User: The target is a ComA-related protein from Oceanicaulis.

Target sequence: MNVDQLNARAEGRLAGLVGLEVLEATQTRIRGALVVRPELQAPTGFLHTATIIAMLDTLAGYGAGMNMPDRAIGFTTIEVSSSFFGTAREGRVIGEAVPIHRGSTTQVWSANCWREGDNKEIAVFRCTQMVLYPQRRGDHKED

Starting minibinder: SRLLRFLRRVAEQADEGDEEDGEDDRILEEVFLRQAEANPERFERFFRRMLRRFAGNDHHAAVMFRAARRVARRLEEREAQ

Computed backbone of the complex, before any changes:
């Protein structure tokens, strides 16, 4: 999947709602940007931490999606951890996700983001996803 | 504990020799241990759901059986202290 396809998938979804634009997408790096606006801010006027998590989790998920093993049908995120030590009141915030582990059962992605104007890092992020495969036989659906 | 009894039952499905260390096994053990300690009842519900999702895949079901065994051992160690 390329940048244009990823951006098209965001329409009508959380990533599109927060205005995340993917700038680069490879198997080992997903980079994106969003523009701060009032709807993305906490009542304090600071960029809401939930907005930051939405951006970084999305970038990590795109990375996992570009690295799905054969016969995998998707993934589910089972843990997210983030630390916030800065904010942005205006302008663009750039985020980047890189893989730590790309296994057949799990993936671990690291991400961070920074203010474009002065390159001040404002958050770090890490998540663990479980890779999902088609069921061969599970319980029957009328169950 | 109730969670420990549940995990022991699931762990019985792990094959002998499934003690092989894989990166997935170590990652899942640490994540699941944190979740189990944070909220045992919620973790049990989550774990049951994941078992259902992997029931049709022998490889991933085995990973979950090993994860149950690993987490149960870690929880036993903590209860013994």

All structures and outcomes here are computed predictions, with no measured affinities behind them.

Is F54→V, in the binder's third helix, predicted to be deleterious to binding?

Model: No, it is predicted to be advantageous. Valine rests against the target's M130 just as phenylalanine does, while binder H60 loses touch with target T105. A smaller side chain may fit more easily, but the contacts don't explain the gain. This variant becomes the current lead.

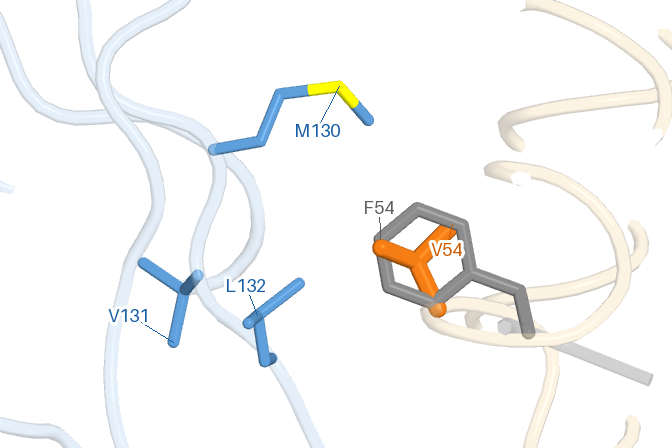
F54→V beside target M130, V131 and L132, with the old side chain gray, the new one orange and target residues blue. Only one of the repeated predictions is pictured each time, with dashes for its possible hydrogen bonds; the text counts only contacts that most of the models share.

User: True or false: relative to the current lead, H59→E in the fourth helix would favor binding.

Model: False; predicted binding is about the same. The histidine only grazes target S104, and the glutamate finds no lasting partner. Binder D58 gains a salt bridge to target R136, with no net benefit. The mutation is set aside.

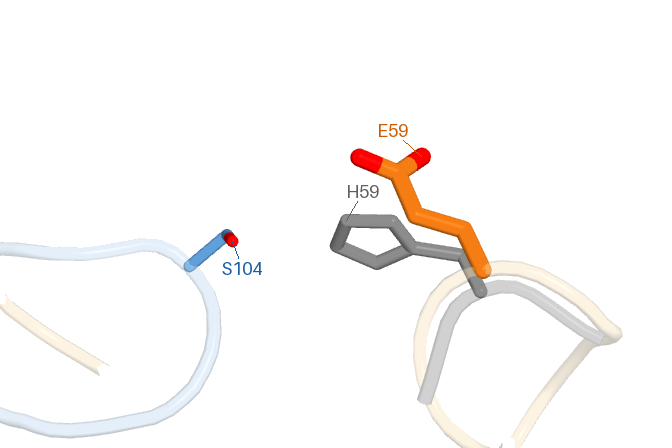
H59→E near target S104.

User: Does F46→H, in the third helix, reduce the binder's predicted affinity?

Model: Yes, sharply, and the binder can no longer be placed reliably. F46 lies against I78, on a target strand. Histidine is smaller and more polar, so it probably suits that hydrophobic contact poorly, though it could also disturb the binder's own core. F46 stays.

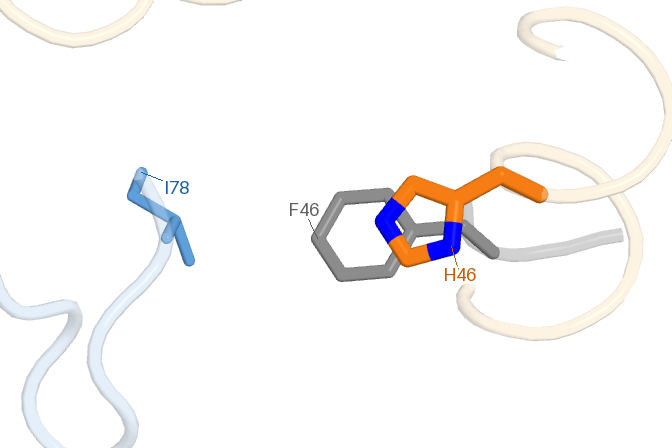
F46→H near target I78.

User: How would M50→L + H60→N, in the third and fourth helices, change engagement with the target?

Model: Predicted engagement is essentially unchanged. Leucine keeps methionine's contact with target M130. N60 trades histidine's packing against target Y133 for hydrogen bonds to the backbone of V131 and Y133. Binder D24, G56 and N57 gain contacts, while L28 and F32 leave M130. Gains and losses may cancel, and neither mutation is kept.

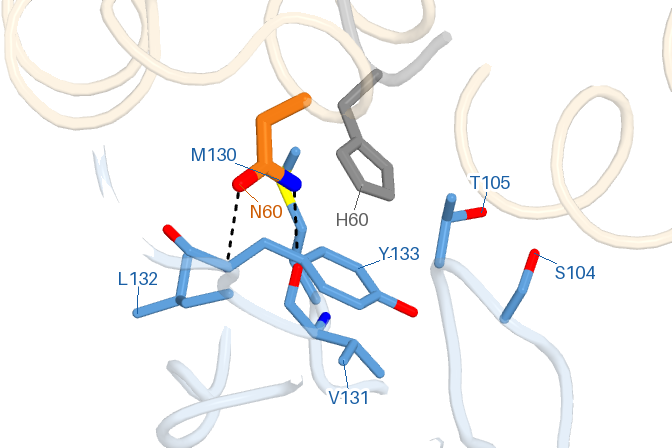
H60→N among target S104, T105 and M130 through Y133.

User: Is N57→S + H59→E, in the loop before the fourth helix and the helix itself, deleterious in the model?

Model: No, the pair is predicted to be advantageous. N57 has no stable target contact and serine just brushes R136, while E59 again gives up a faint contact with S104. These contacts offer little explanation. Since H59→E alone is neutral on the same lead, the gain seems to need the serine, by itself or with the glutamate. Both join the current lead.

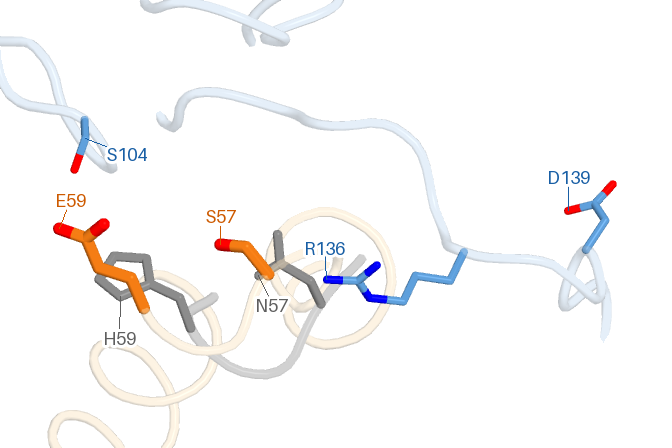
N57→S + H59→E with target S104, R136 and D139.

User: True or false: F32→W in the second helix, combined with E59→S, would favor binding.

Model: False; it is predicted to disfavor binding strongly, leaving no dependable binding mode. F32 sits against target M130, where tryptophan may be too bulky. E59 has no firm target contact in this lead, which casts suspicion on the tryptophan without isolating it. Both are dropped.

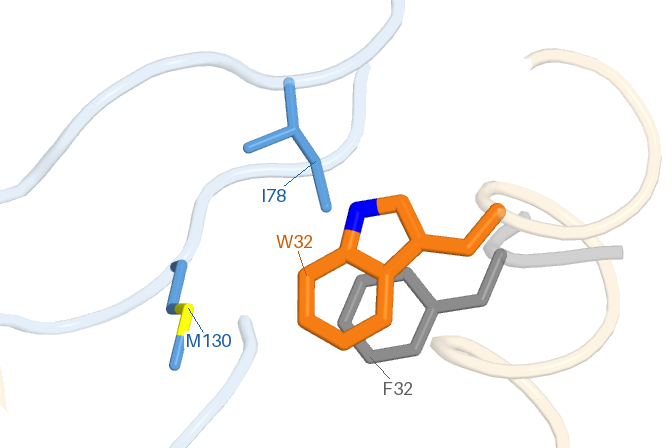
F32→W beside target I78 and M130.

User: Does E23→H + Q35→Y, both in the second helix, reduce predicted affinity?

Model: Yes, greatly, and the binder's placement becomes uncertain. In the lead, E23 touches and hydrogen-bonds to target H101, and Q35 hydrogen-bonds to the backbone of target I78. Rigid rings may be unable to reproduce what these flexible side chains do, but either mutation could be responsible. The lead is unchanged.

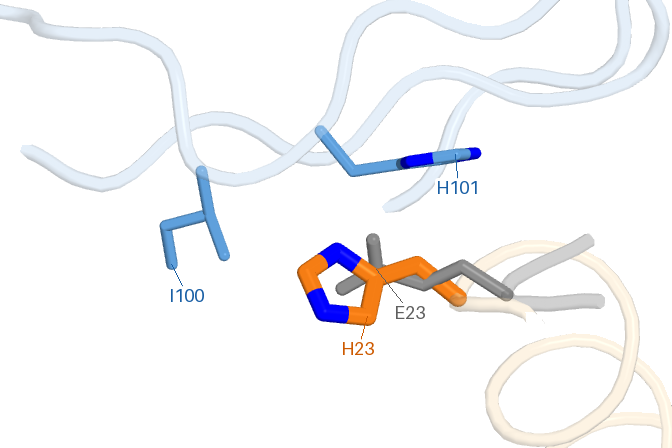
E23→H near target I100 and H101.

User: How would I27→D + Q35→R, on that same helix, change engagement?

Model: Predicted engagement is much weaker, with no trustworthy arrangement of the complex. I27 nestles among target H101, T106 and V108, where aspartate would probably bury a charge at high cost. Arginine also replaces the amide that bonds to the I78 backbone. Their effects can't be separated, and neither is kept.

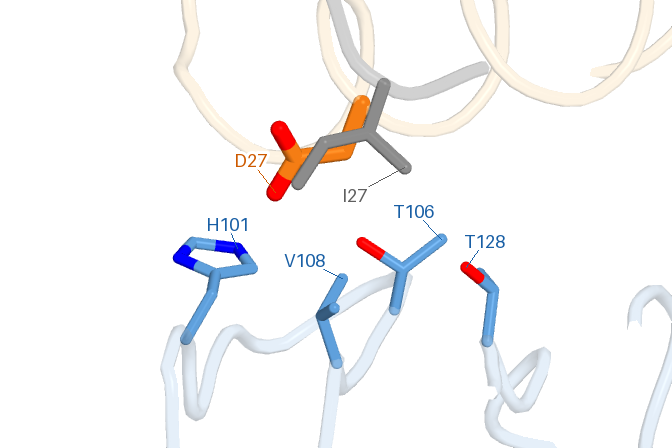
I27→D among target H101, T106, V108 and T128.

User: Is E23→Q predicted to be deleterious?

Model: No, it comes out neutral. Glutamine keeps both the hydrogen bond and the packing with target H101, suggesting that this contact doesn't need a negative charge. Binder D58 also picks up a salt bridge to target R136. With no clear gain, E23 stays.

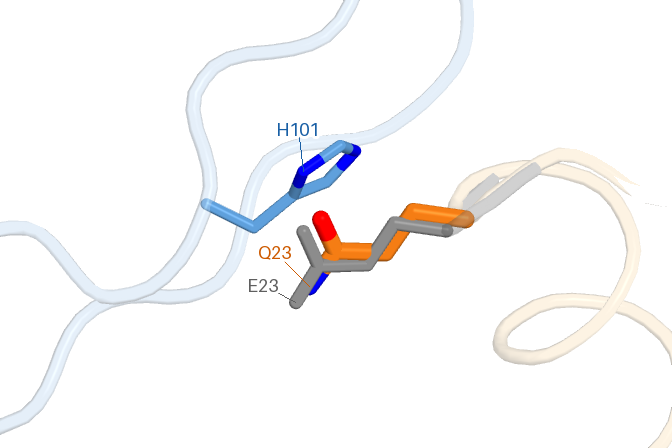
E23→Q beside target H101.

User: True or false: L28→T + F32→N, in the second helix, would favor binding.

Model: False; predicted binding is far poorer, and the model finds no convincing placement. In the lead, L28 contacts target T106 and M130, and F32 also leans on M130. Smaller, polar side chains probably strip hydrophobic cover from this patch, though their separate costs are unknown. Both are discarded.

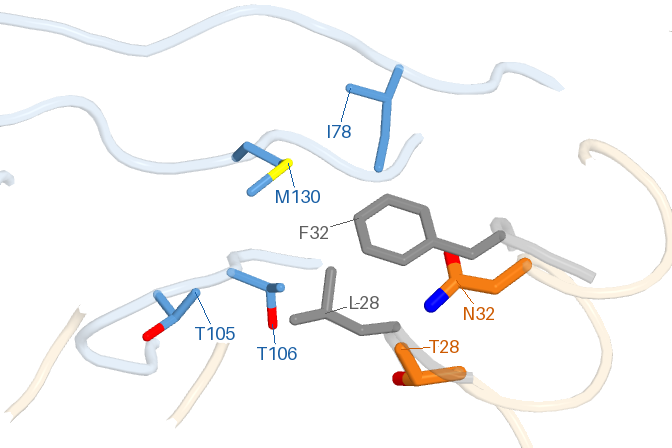
L28→T + F32→N, overlaid on the lead's pose, with target I78, T105, T106 and M130.

User: Does H60→N on its own reduce predicted affinity?

Model: No, it raises it. Where histidine rests on target Y133, asparagine touches M130 and hydrogen-bonds to the backbone of V131 and Y133. Its amide can both donate and accept, which plausibly suits an exposed strand edge.

The binder shifts: D24 gains contact with target G103 and hydrogen bonds to S104, while L28 and F32 leave M130 and F46 leaves I78. The earlier neutral variant with N60 carries M50→L and lacks S57 and E59, so context seems to matter. N60 enters the current lead.

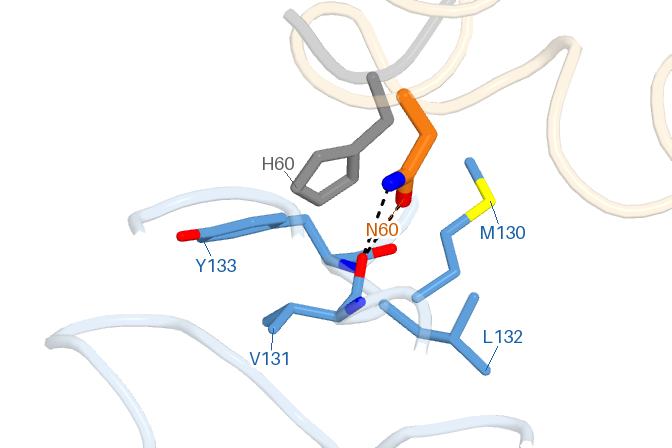
H60→N beside target M130 through Y133, with the previous binder overlaid on the new pose.

User: How would D24→H, in the second helix, change engagement?

Model: It greatly weakens predicted engagement. D24 hydrogen-bonds to target H101, S104, T105 and T106, including backbone atoms of the S104–T106 stretch. Histidine still lies against the loop, but of those bonds it keeps only the one to H101. A compact carboxylate appears to fit this cluster of donors much better than a ring. New contacts from binder N60 to target L132 and Y133 don't compensate, so D24 stays.

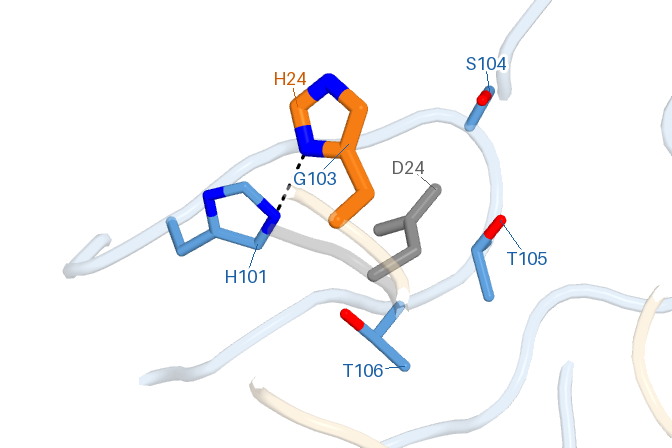
D24→H with target H101 and G103 through T106.

User: Is I27→P + A55→N, in the second and third helices, deleterious in the model?

Model: Yes, it is predicted to be deleterious. Proline retains isoleucine's contacts with target H101, T106 and V108, and position 55 only skims R136 either way. Nearby, however, binder D24 loses its side-chain hydrogen bonds to T106 and E23 slips off H101, although other contacts form. Proline may distort the helix, but A55→N could contribute too. Neither is kept.

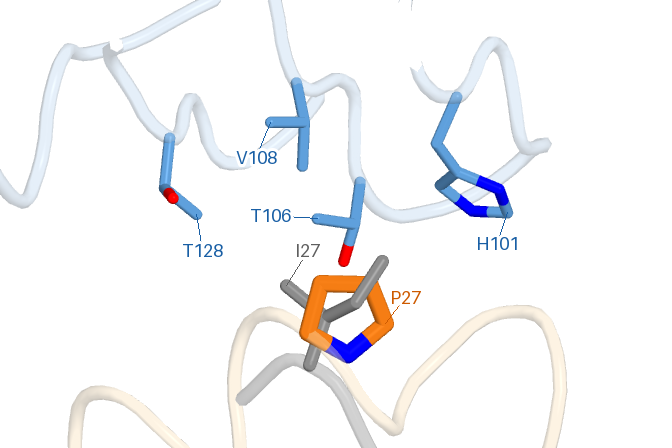
I27→P among target H101, T106, V108 and T128.

User: True or false: D24→E + L28→D would favor binding.

Model: False; it is predicted to disfavor binding heavily, and no credible placement remains. Glutamate keeps the charge of D24 but may be too long for its bonds to target S104 through T106. Aspartate at 28 replaces a hydrophobic contact with T106 and adds another negative charge close by. Either could be the cause, and the lead stands.

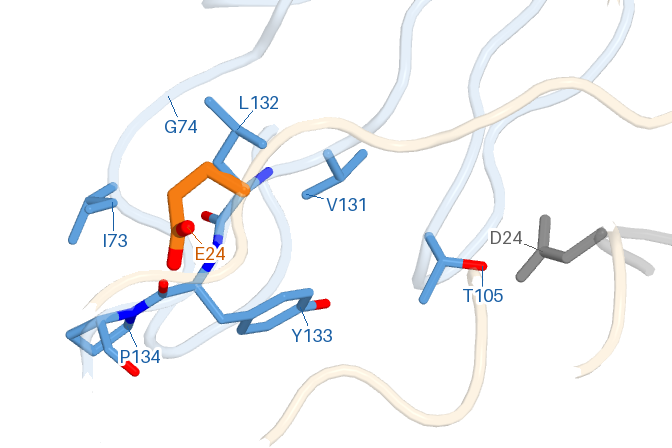
D24→E, overlaid on the lead's pose, with target I73, G74, T105 and V131 through P134.

User: Does N60→D reduce predicted affinity?

Model: Yes, by a large margin. Aspartate touches target L132 and Y133 and keeps a hydrogen bond to the Y133 backbone, but loses the V131 bond and the M130 contact. Binder D24 also packs less against T106. Despite its similar shape, aspartate lacks asparagine's donor group, and its charge is probably unwelcome near a backbone carbonyl. N60 stays.

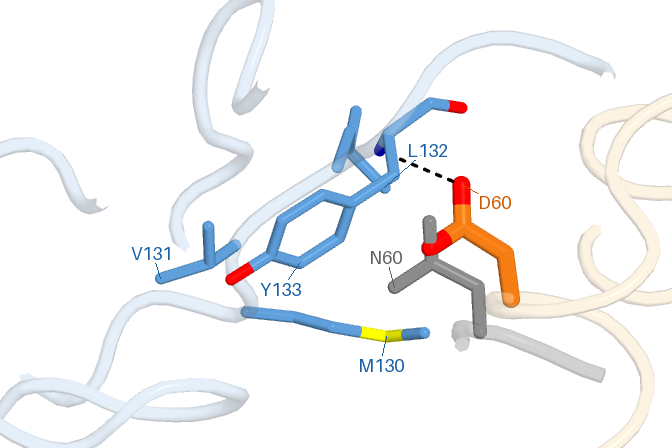
N60→D beside target M130 through Y133.

User: How would Q35→E + E59→D change engagement?

Model: It weakens predicted engagement. E35 loses glutamine's hydrogen bond to the target's I78 backbone and brings a like charge close to target E79. In the current lead, E59 now forms a salt bridge with target R71 and lies against Y133, and the shorter aspartate keeps only the Y133 contact. Both mutations plausibly hurt, despite new hydrogen bonds from binder R53 and S57. Both are dropped.

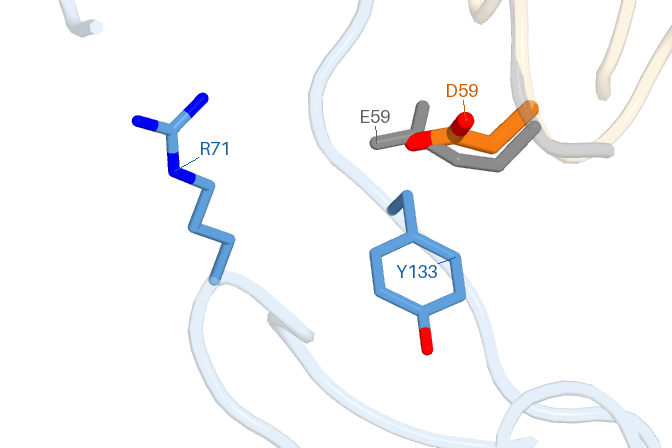
E59→D with target R71 and Y133.

User: Is E59→N predicted to be deleterious?

Model: Yes, it is. Asparagine still touches target Y133 but, being uncharged, cannot form the salt bridge with R71. Nothing else changes noticeably, so that lost pairing is the likely cause. E59 stays.

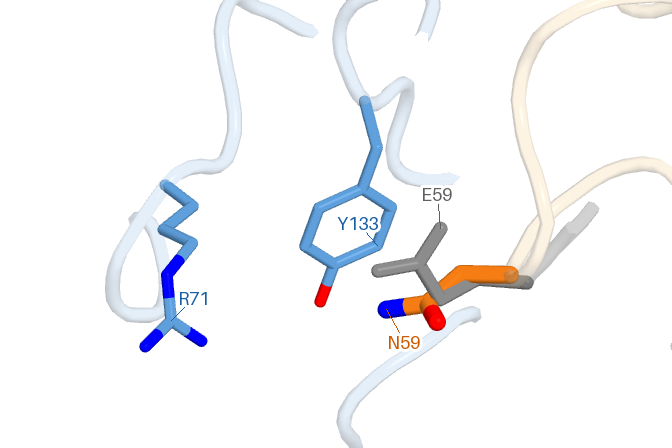
E59→N with target R71 and Y133.

User: True or false: E59→S alone would favor binding.

Model: False; it is predicted to disfavor binding. Serine likewise keeps the contact with target Y133 and loses R71. In this pose, position 59 seems to need both a negative charge and enough reach. The lead keeps its glutamate.

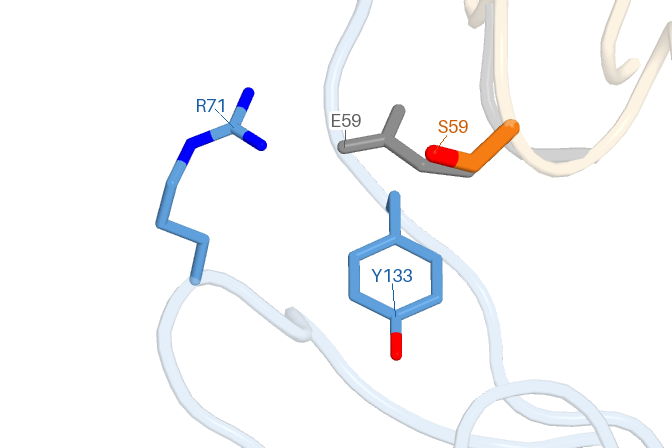
E59→S with target R71 and Y133.

User: Which design comes out best, and what does this target want from a binder?

Model: The best carries F54→V + N57→S + H59→E + H60→N. It is predicted to bind far better than the starting design, with a confidently modelled interface.

Final sequence: SRLLRFLRRVAEQADEGDEEDGEDDRILEEVFLRQAEANPERFERFFRRMLRRVAGSDENAAVMFRAARRVARRLEEREAQ

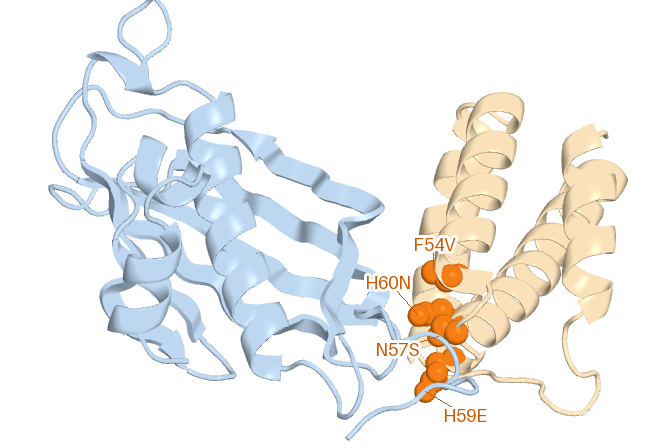
The final complex, with the target pale blue, the binder pale orange and side chains that differ from the start as orange spheres.

The predictions favor hydrophobic packing on the target's strands, flanked by precise polar contacts. On the binder's second helix, they favor aspartate at 24, bonding to target H101 and S104 through T106. On the fourth, they favor asparagine at 60 for the V131 and Y133 backbone, and glutamate at 59 to reach R71 once N60 is in place.

Binder I27, L28 and V31 cover the strand surface around target T106, V108 and I78, with M64 against M130. Q35 bonds to the I78 backbone, while R34 and D58 pair with target E79 and R136. Support for keeping 27, 28, 32 and 35 comes only from paired mutations, and V31, R34, D58 and M64 are untested. Position 23 accepts glutamate or glutamine, and valine is preferred to phenylalanine at 54.

The predictions argue against histidine at 24 or 46, aspartate at 60 and short side chains at 59. More tentatively, they discourage proline at 27, extra bulk at 32, polar or charged replacements for the second helix's hydrophobic residues, and a negative charge beside target E79.